# Designing a minibinder against a TetR family regulator

The target is a TetR family transcriptional regulator from Oceanospirillaceae.

Target sequence: MTIDTSKVQSRKEREFQRREQEILEAANELFEKDTWEDVTVSQIAEQAGIGKGTVYKHFSCKEDIYARVALSFHYQLMEVFQSIDQEQGVLGFMREAISESFRFYRENNVCAKLSSYCKRIDFKKRISPHLREEYEALDVEFETFFGGLLESGIAEGVIKNQPIMHLMIGLEATFEGAISMMMNDSYTDFSELKEDEFVEVITGFMMNALAASSEK

Starting binder: SRFLRLLMKAGFSFKEAREVLEEYYDLLRKVRKKLYSKDHKFPSSKERENAYKKARKAFQELVEKFRKS

Computed backbone of the complex, before any changes:
């Protein structure tokens, strides 16, 4: 008797994929409660109610789990940028994008904790090739979206005429530093600024670095 | 950007490389929006691999189209 195995195979595939999602949800819950540096594959397995060996059937290493969680947050941030009204002009768009980035990271604590770790070169070397491909796709989207916007601003004379990559590196480095200070409240060691005031100070610094009129 | 320089090293003019990159961006944006939503934050490895395989194939066809023009 020959049994049609295609339906059994399909059910096994759906069960396998559901287990993968359960592991990612368990990891996400642990990252909310603990520093991500201390979360182990054994703890994720226990949280998900499965064996450690079963986790490794889905993920070759814990870095792949981290990358999957962080990637989802970065894609949500791209949705935020694409919802911003482009009719306000390049400078207005950039100010809102910076402000919304701070708000998004503030509201998504797991993203803030994982983001800088998942950007490291040594981290990217450890993750699977398919995940590296997805991070490369994210880089293409980010660079093309903002690169095009800044290039338009340079052509209009409202953005400093500099290499686009220099502008983007400066913005990214400043933003990442500011996020780090917000996550550990270190800015309160040097100032009486409230969080919203800190964000406005940093946003103004970043906008001044972009705007063409500030150089003349 | 880095991607623009890679395309130019592959033999595209600056104008061609920009056009390829813009079309690739549109493709990747559509893949992302199809894969991820508020109700589907963790698409499976199969879903992601299938989607990016299709995107990679479409990109290769795009590159070939520009080389023939």
């Amino acid at each position: 008797m020959t049994i049609d195995t295609s339906k059994v195979q399909s059910r096994k595939e759906r069960e396998f994929q559901r287990r993968e999602q359960e592991i990612l949800e368990a990891a996400n819950e642990l990252f909310e409660k603990d520093t991500w540096e201390d979360v182990t594959v054994s703890q994720i397995a226990e949280q998900a109610g499965i064996g450690k060996g079963t986790v490794y059937k889905h993920f070759s290493c814990k870095e792949d789990i981290y990358a999957r969680v962080a990637l989802s947050f970065h894609y949500q941030l791209m949705e935020v940028f694409q919802s911003i009204d482009q009719e306000q002009g390049v400078l207005g768009f950039m100010r809102e994008a910076i402000s919304e980035s701070f708000r998004f990271y503030r509201e998504n604590n797991v993203c803030a904790k994982l983001s800088s770790y998942c950007k490291r070169i040594d981290f990217k070397k450890r993750i699977s090739p398919h995940l590296r491909e997805e991070y490369e796709a994210l880089d293409v989207e980010f660079e093309t979206f903002f690169g095009g916007l800044l290039e338009s601003g340079i052509a209009e004379g409202v953005i400093k005429n500099q290499p686009i990559m220099h502008l983007m590196i400066g913005l990214e480095a400043t933003f990442e530093g500011a996020i780090s200070m917000m996550m550990n409240d270190s800015y309160t060691d040097f100032s009486e600024l409230k969080e919203d005031e800190f964000v406005e100070v940093i946003t103004g610094f970043m906008m001044n670095a972009l705007a063409a009129s500030s150089e003349k | 950007s880095r991607f623009l320089r890679l395309l130019m090293k592959a033999g595209f003019s600056f104008k061609e490389a920009r056009e390829v990159l813009e079309e690739y961006y549109d493709l990747l944006r559509k893949v992302r929006k199809k894969l991820y939503s508020k109700d589907h934050k963790f698409p499976s490895s199969k879903e992601r691999e299938n989607a990016y395989k299709k995107a990679r194939k479409a990109f290769q066809e795009l590159v070939e189209k520009f080389r023939k023009s």

Nothing here was measured in a lab: every structure is computed, and every effect is a prediction.

## Helix 2, the loop and the start of helix 3

It would seem that R32->W, R48->E and E49->Y leave predicted affinity far lower than that of the starting design, which stays the baseline. The variant has no reliable pose, so only the old contacts can guide us. In helix 2, binder R32 pairs with target E79 and E141, hydrogen-bonds to Q82 and lies against Y75 and M78. Tryptophan cannot replace those salt bridges. In helix 3, R48->E puts an acid where arginine paired with target E134, and E49->Y adds bulk by target H130. Any of these could contribute.

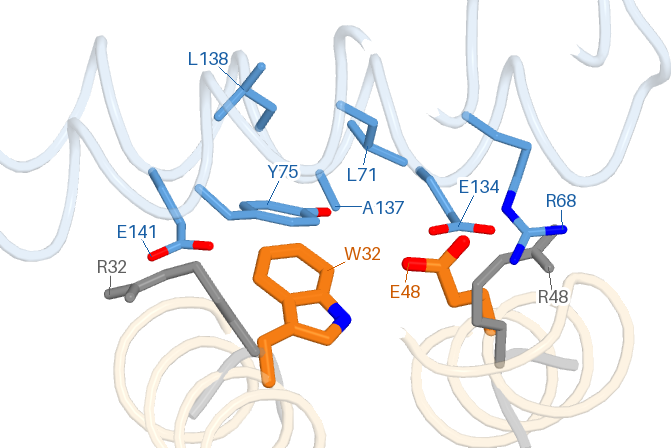
R32->W and R48->E laid onto the earlier pose near target R68, Y75, E134 and E141, with old side chains gray, new ones orange and target residues blue. In every panel, a dashed line is a polar contact in that particular model; some don't hold up in repeat predictions, and the text doesn't count them.

The variant with K41->F, S45->R and K46->N should bind less tightly than the baseline, and is set aside. In the binder's loop, F41 keeps the backbone hydrogen bond to target S72 and adds packing against S72, F73 and Q76. However, R45 loses serine's side-chain bond to target E20, and N46 gives up the salt bridge to target E13. The polar losses may outweigh the new packing.

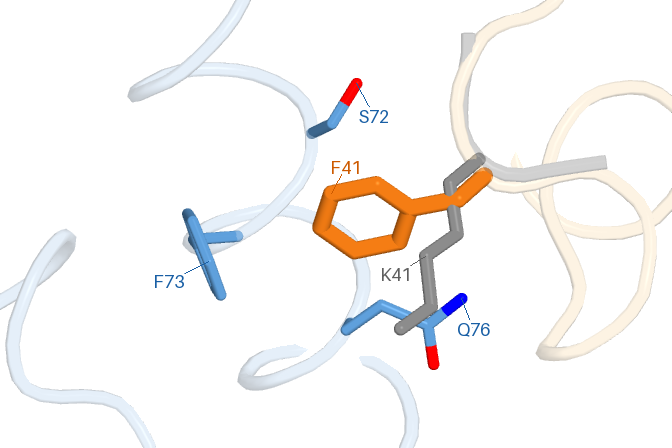
K41->F beside target S72, F73 and Q76.

With Y25->M and K33->L in helix 2, the binder is predicted to bind far more loosely, so the baseline stands. Again the pose is too uncertain to read. Binder Y25 had bonded to target Q82 and rested on E141, T144 and F145, while binder K33 had paired with target E79. Both replacements are nonpolar, but their effects cannot be separated.

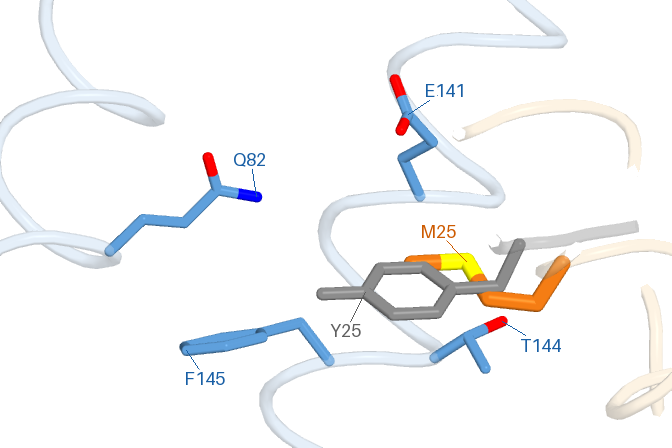
Y25->M near target Q82, E141, T144 and F145.

Against the baseline, S45->T and R48->A raise predicted affinity, and both are carried forward. Binder T45 keeps serine's hydrogen bonds to target E20, adds one to R68 and touches H130. Alanine at 48 sacrifices the salt bridge to target E134, but also removes a positive charge beside target R68. Relief of that repulsion and threonine's fuller fit are both plausible causes.

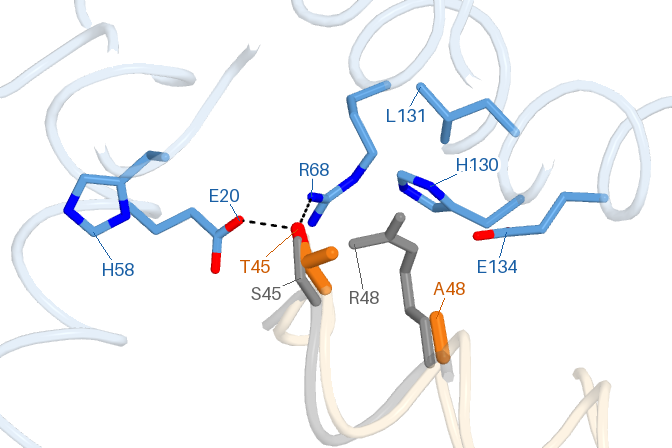
S45->T and R48->A among target E20, R68, H130 and E134.

## Helix 1 and the faces of helices 2 and 3

With R18->K, L21->G and E49->H, the binder's predicted hold loosens, and the swaps are dropped. Binder K18 preserves the salt bridge to target E151, but H49 loses glutamate's hydrogen bond to target H130. Leucine 21 only grazed target T144, yet glycine there may destabilize helix 2. Binder F3 also slips off target D139 and E143.

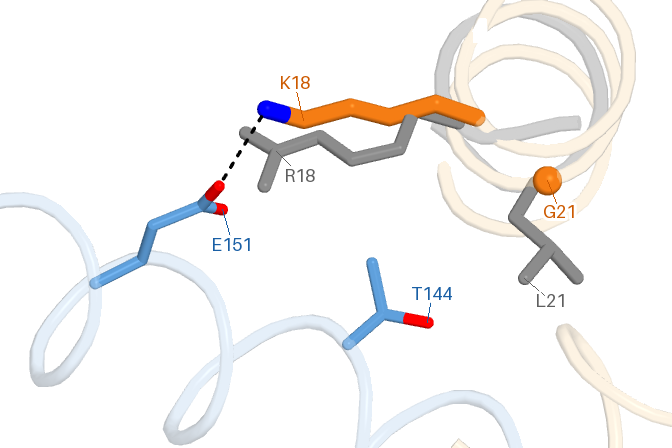
R18->K and L21->G near target T144 and E151.

It would seem that F3->K and E47->S leave predicted affinity about where it was, so neither is kept. In helix 1, binder F3 lay across target E136, D139, V140 and E143, whereas lysine retains only V140. Position 47 had little contact to lose, and binder R2 gives up its salt bridges to target D139 and E143. This mostly acidic patch apparently does not require an aromatic ring.

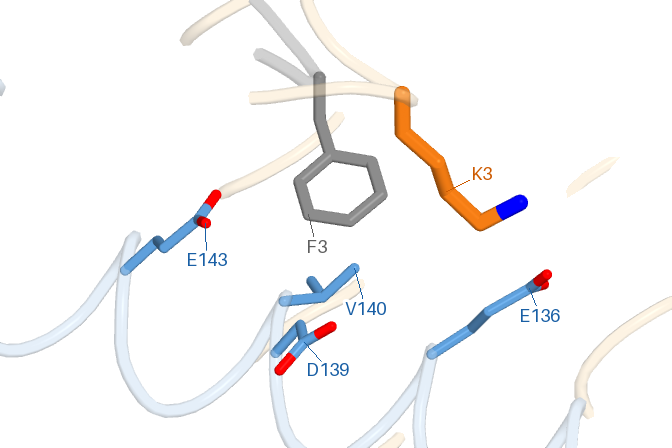
F3->K beside target E136, D139, V140 and E143.

The variant with Y25->A, T45->E and R56->A should bind less tightly, and the baseline is retained. Binder E45 gains a salt bridge to target R68 but crowds the like-charged E20, which threonine's hydroxyl had bonded. A25 touches only target T144, and A56, in helix 3, loses the salt bridge to target E133. Repulsion at 45 is a reasonable suspect, though it is not isolated.

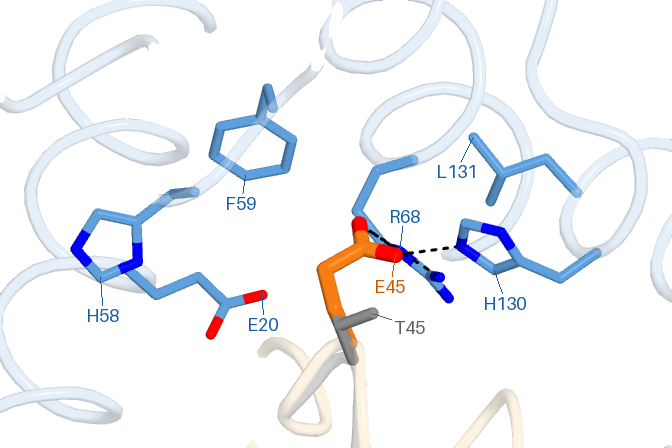
T45->E among target E20, F59, R68 and H130.

With F14->Y, Y25->S and E49->K, the binder is predicted to bind more tightly, and this becomes the baseline. Binder Y14 just brushes target E151. S25 keeps only target T144 from tyrosine's broad footprint, and K49 rests on target H130 without the former hydrogen bond. These contacts do not explain the gain, although trading an acid for a base may suit such an acidic surface. The large ring at 25 is evidently dispensable.

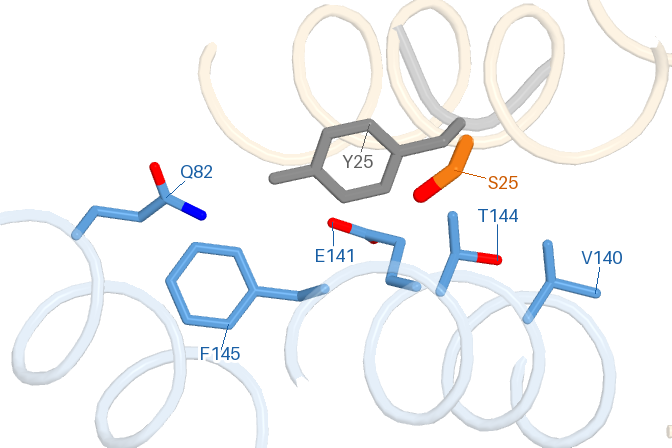
Y25->S near target Q82, E141, T144 and F145.

Together, R2->E, L28->A and R56->A keep predicted affinity near the baseline, and are not adopted. Binder E2 trades a salt bridge with target E136 for a backbone hydrogen bond and a like-charge encounter. A28 withdraws from target A137 and V140 but still meets E141, while binder L21 settles onto V140. A56 loses its pairing with target E133. Either these lost contacts matter little, or the rearrangement compensates.

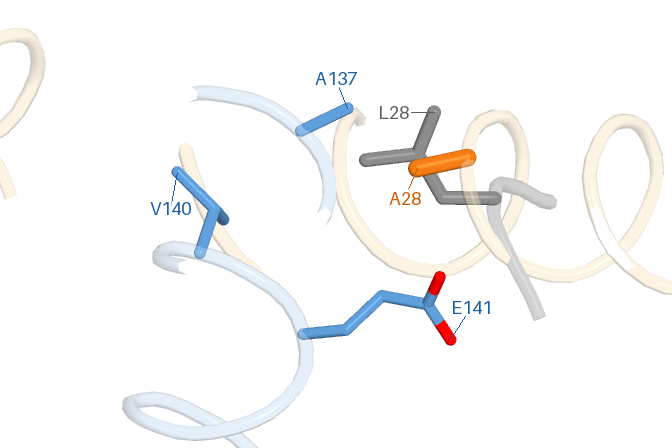
L28->A facing target A137, V140 and E141.

## The middle of helix 2 and the loop

With L28->I, R29->Y and Y36->N, the modelled hold loosens, so the baseline stays. Binder I28 and Y29 touch the same target residues as their predecessors: A137, V140 and E141 for the first, Q82 for the second. The visible loss is in the loop, where N36 still meets target Y75 but neither packs against S72 nor bonds to E134. Isoleucine's branching may also suit the helix less well.

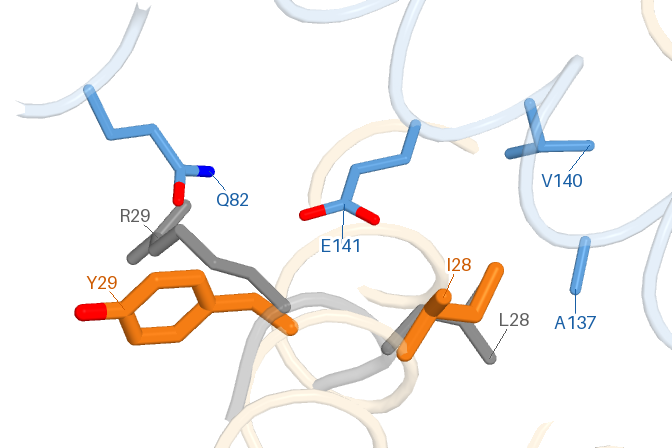
L28->I and R29->Y near target Q82, A137, V140 and E141.

Introducing L28->F and F42->Y decreases predicted affinity, and both are discarded. Despite its size, binder F28 touches only target A137. In the loop, F42 had nestled against target L24, E25, V69 and S72. Tyrosine leaves E25 and reaches Q21 and R68, while binder P43 and T45 lose their hydrogen bonds to R68. Extra bulk at either site may be shifting the fit.

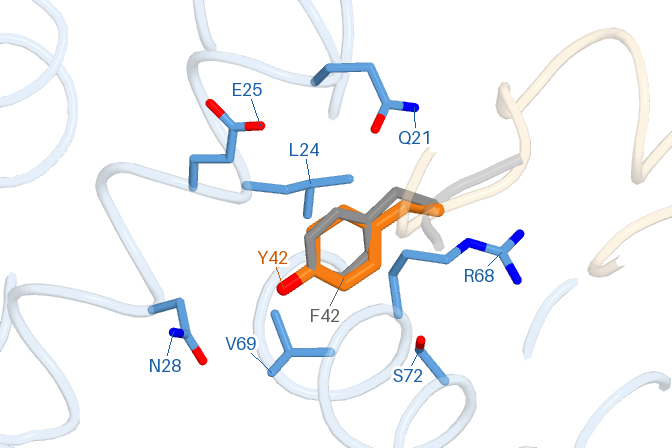
F42->Y among target Q21, L24, E25, R68, V69 and S72.

It would seem that L21->K, L28->M and P43->D leave predicted affinity far lower, and none is retained. Binder K21 gains a salt bridge to target E143, but M28 keeps only target A137. D43 loses proline's backbone bond to target R68, and nearby binder residues lose contacts with target S72 and E25. Proline may help hold the loop in shape, though the other swaps could share the blame.

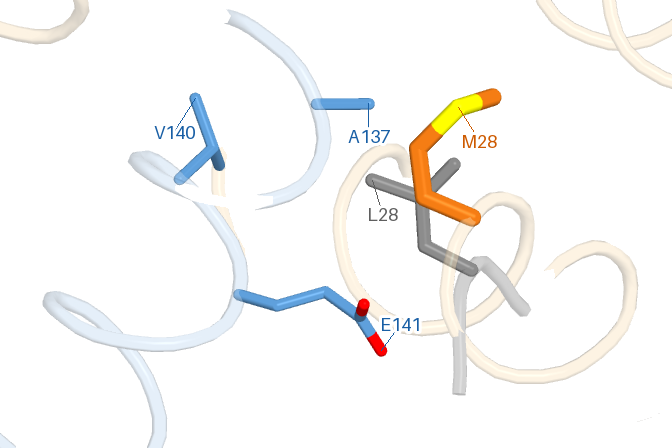
L28->M facing target A137, V140 and E141.

The variant with S25->E, Y36->F and R56->T should bind less tightly than the baseline, which stands. Binder E25 brings a negative charge up against target E141, a likely cost. F36 keeps target Y75, but leaves S72 and has no hydroxyl to offer E134. T56 replaces the salt bridge to target E133 with a hydrogen bond.

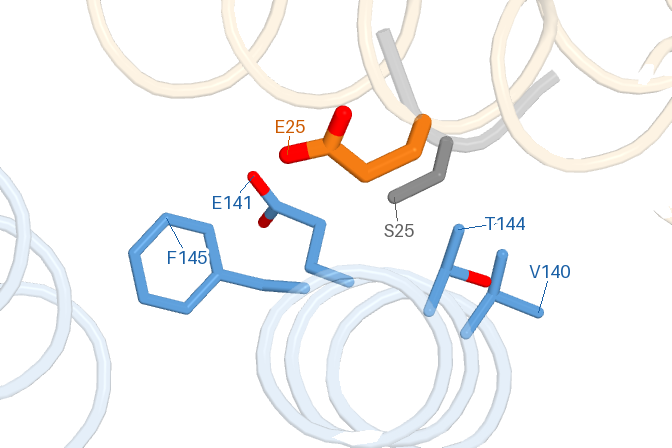
S25->E beside target V140, E141, T144 and F145.

## The two flanks of the interface

With R2->E and S44->P, the binder is predicted to bind much as before, and the baseline is unchanged. Binder E2 has no lasting contact where arginine paired with target E136. In the loop, P44 still rests on target Q17 but lacks serine's hydrogen bond. Neither polar contact looks essential.

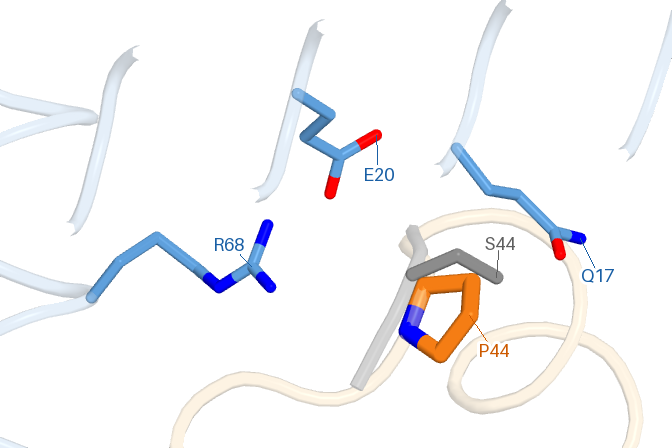
S44->P near target Q17, E20 and R68.

Together, R18->N, Y36->L and T45->N keep predicted affinity about level, and are not taken forward. Binder N18 loses the salt bridge to target E151, while L36 packs against target Y75 and E79 without bonding to E134. N45 hydrogen-bonds to target R68, H130 and the backbone of H58, which may offset those losses. Tyrosine's bond to E134 is thus not indispensable, and position 45 accepts another compact, neutral, polar residue.

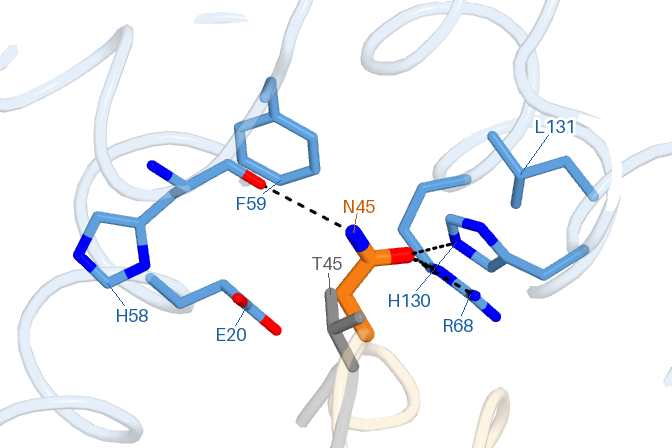
T45->N among target E20, H58, F59, R68 and H130.

With F3->K, L28->A and K33->R, the predicted hold tightens, and all are kept. Binder K3 now forms salt bridges to target E133 and E136 while still touching V140. A28 retains only target E141. Where binder K33 merely lay against target E79, arginine forms a salt bridge and also hydrogen-bonds to Q82. F3->K and L28->A each appeared earlier in variants with little net effect, so the gain may come from R33 or from the combination.

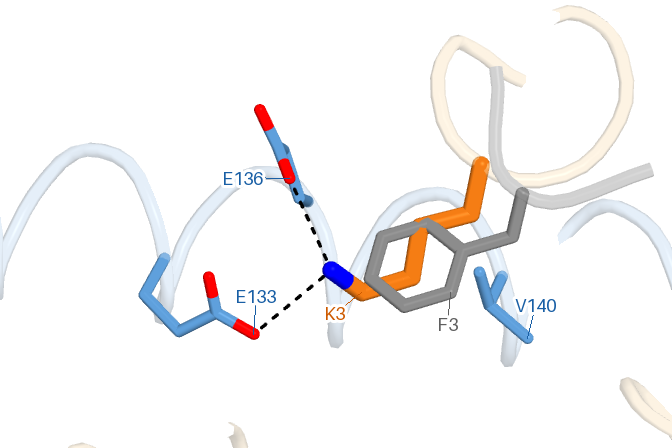
F3->K beside target E133, E136 and V140.

## What the target asks of a binder

That last variant is the best design, predicted to bind far more tightly than the start, with a confidently modelled interface.

Final binder: SRKLRLLMKAGFSYKEAREVLEEYSDLARKVRRKLYSKDHKFPSTKEAKNAYKKARKAFQELVEKFRKS

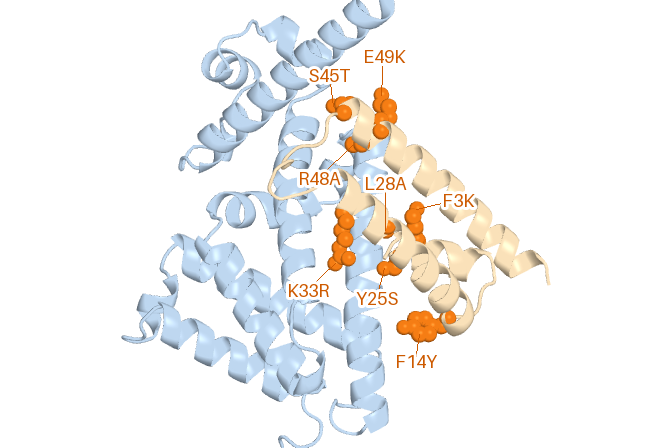
The final complex, with the target pale blue, the binder pale orange and side chains that differ from the start as orange spheres.

The predictions favor positive charge against the target's acidic surface: binder R32 and R33 around target E79, Q82 and E141, binder K3 by target E133 and E136, and binder K46 by target E13. Binder R2, R18 and R56 look more negotiable.

They favor small side chains at binder 25 and 28, facing target E141 and T144, and alanine at 48, near target R68. Position 45 suits a compact, neutral hydrogen bonder such as threonine between target E20 and R68. In the binder's loop, they favor keeping F42 against target L24 and V69, P43 by target R68, and tyrosine, or perhaps leucine, at 36 against target Y75.

They disfavor acids at binder 25, 45 and 48, nonpolar replacements at 32 and 33, glycine at 21, bulky substitutes at 28, and disturbing F42 or P43. Because every variant combines swaps, each of these preferences remains an inference.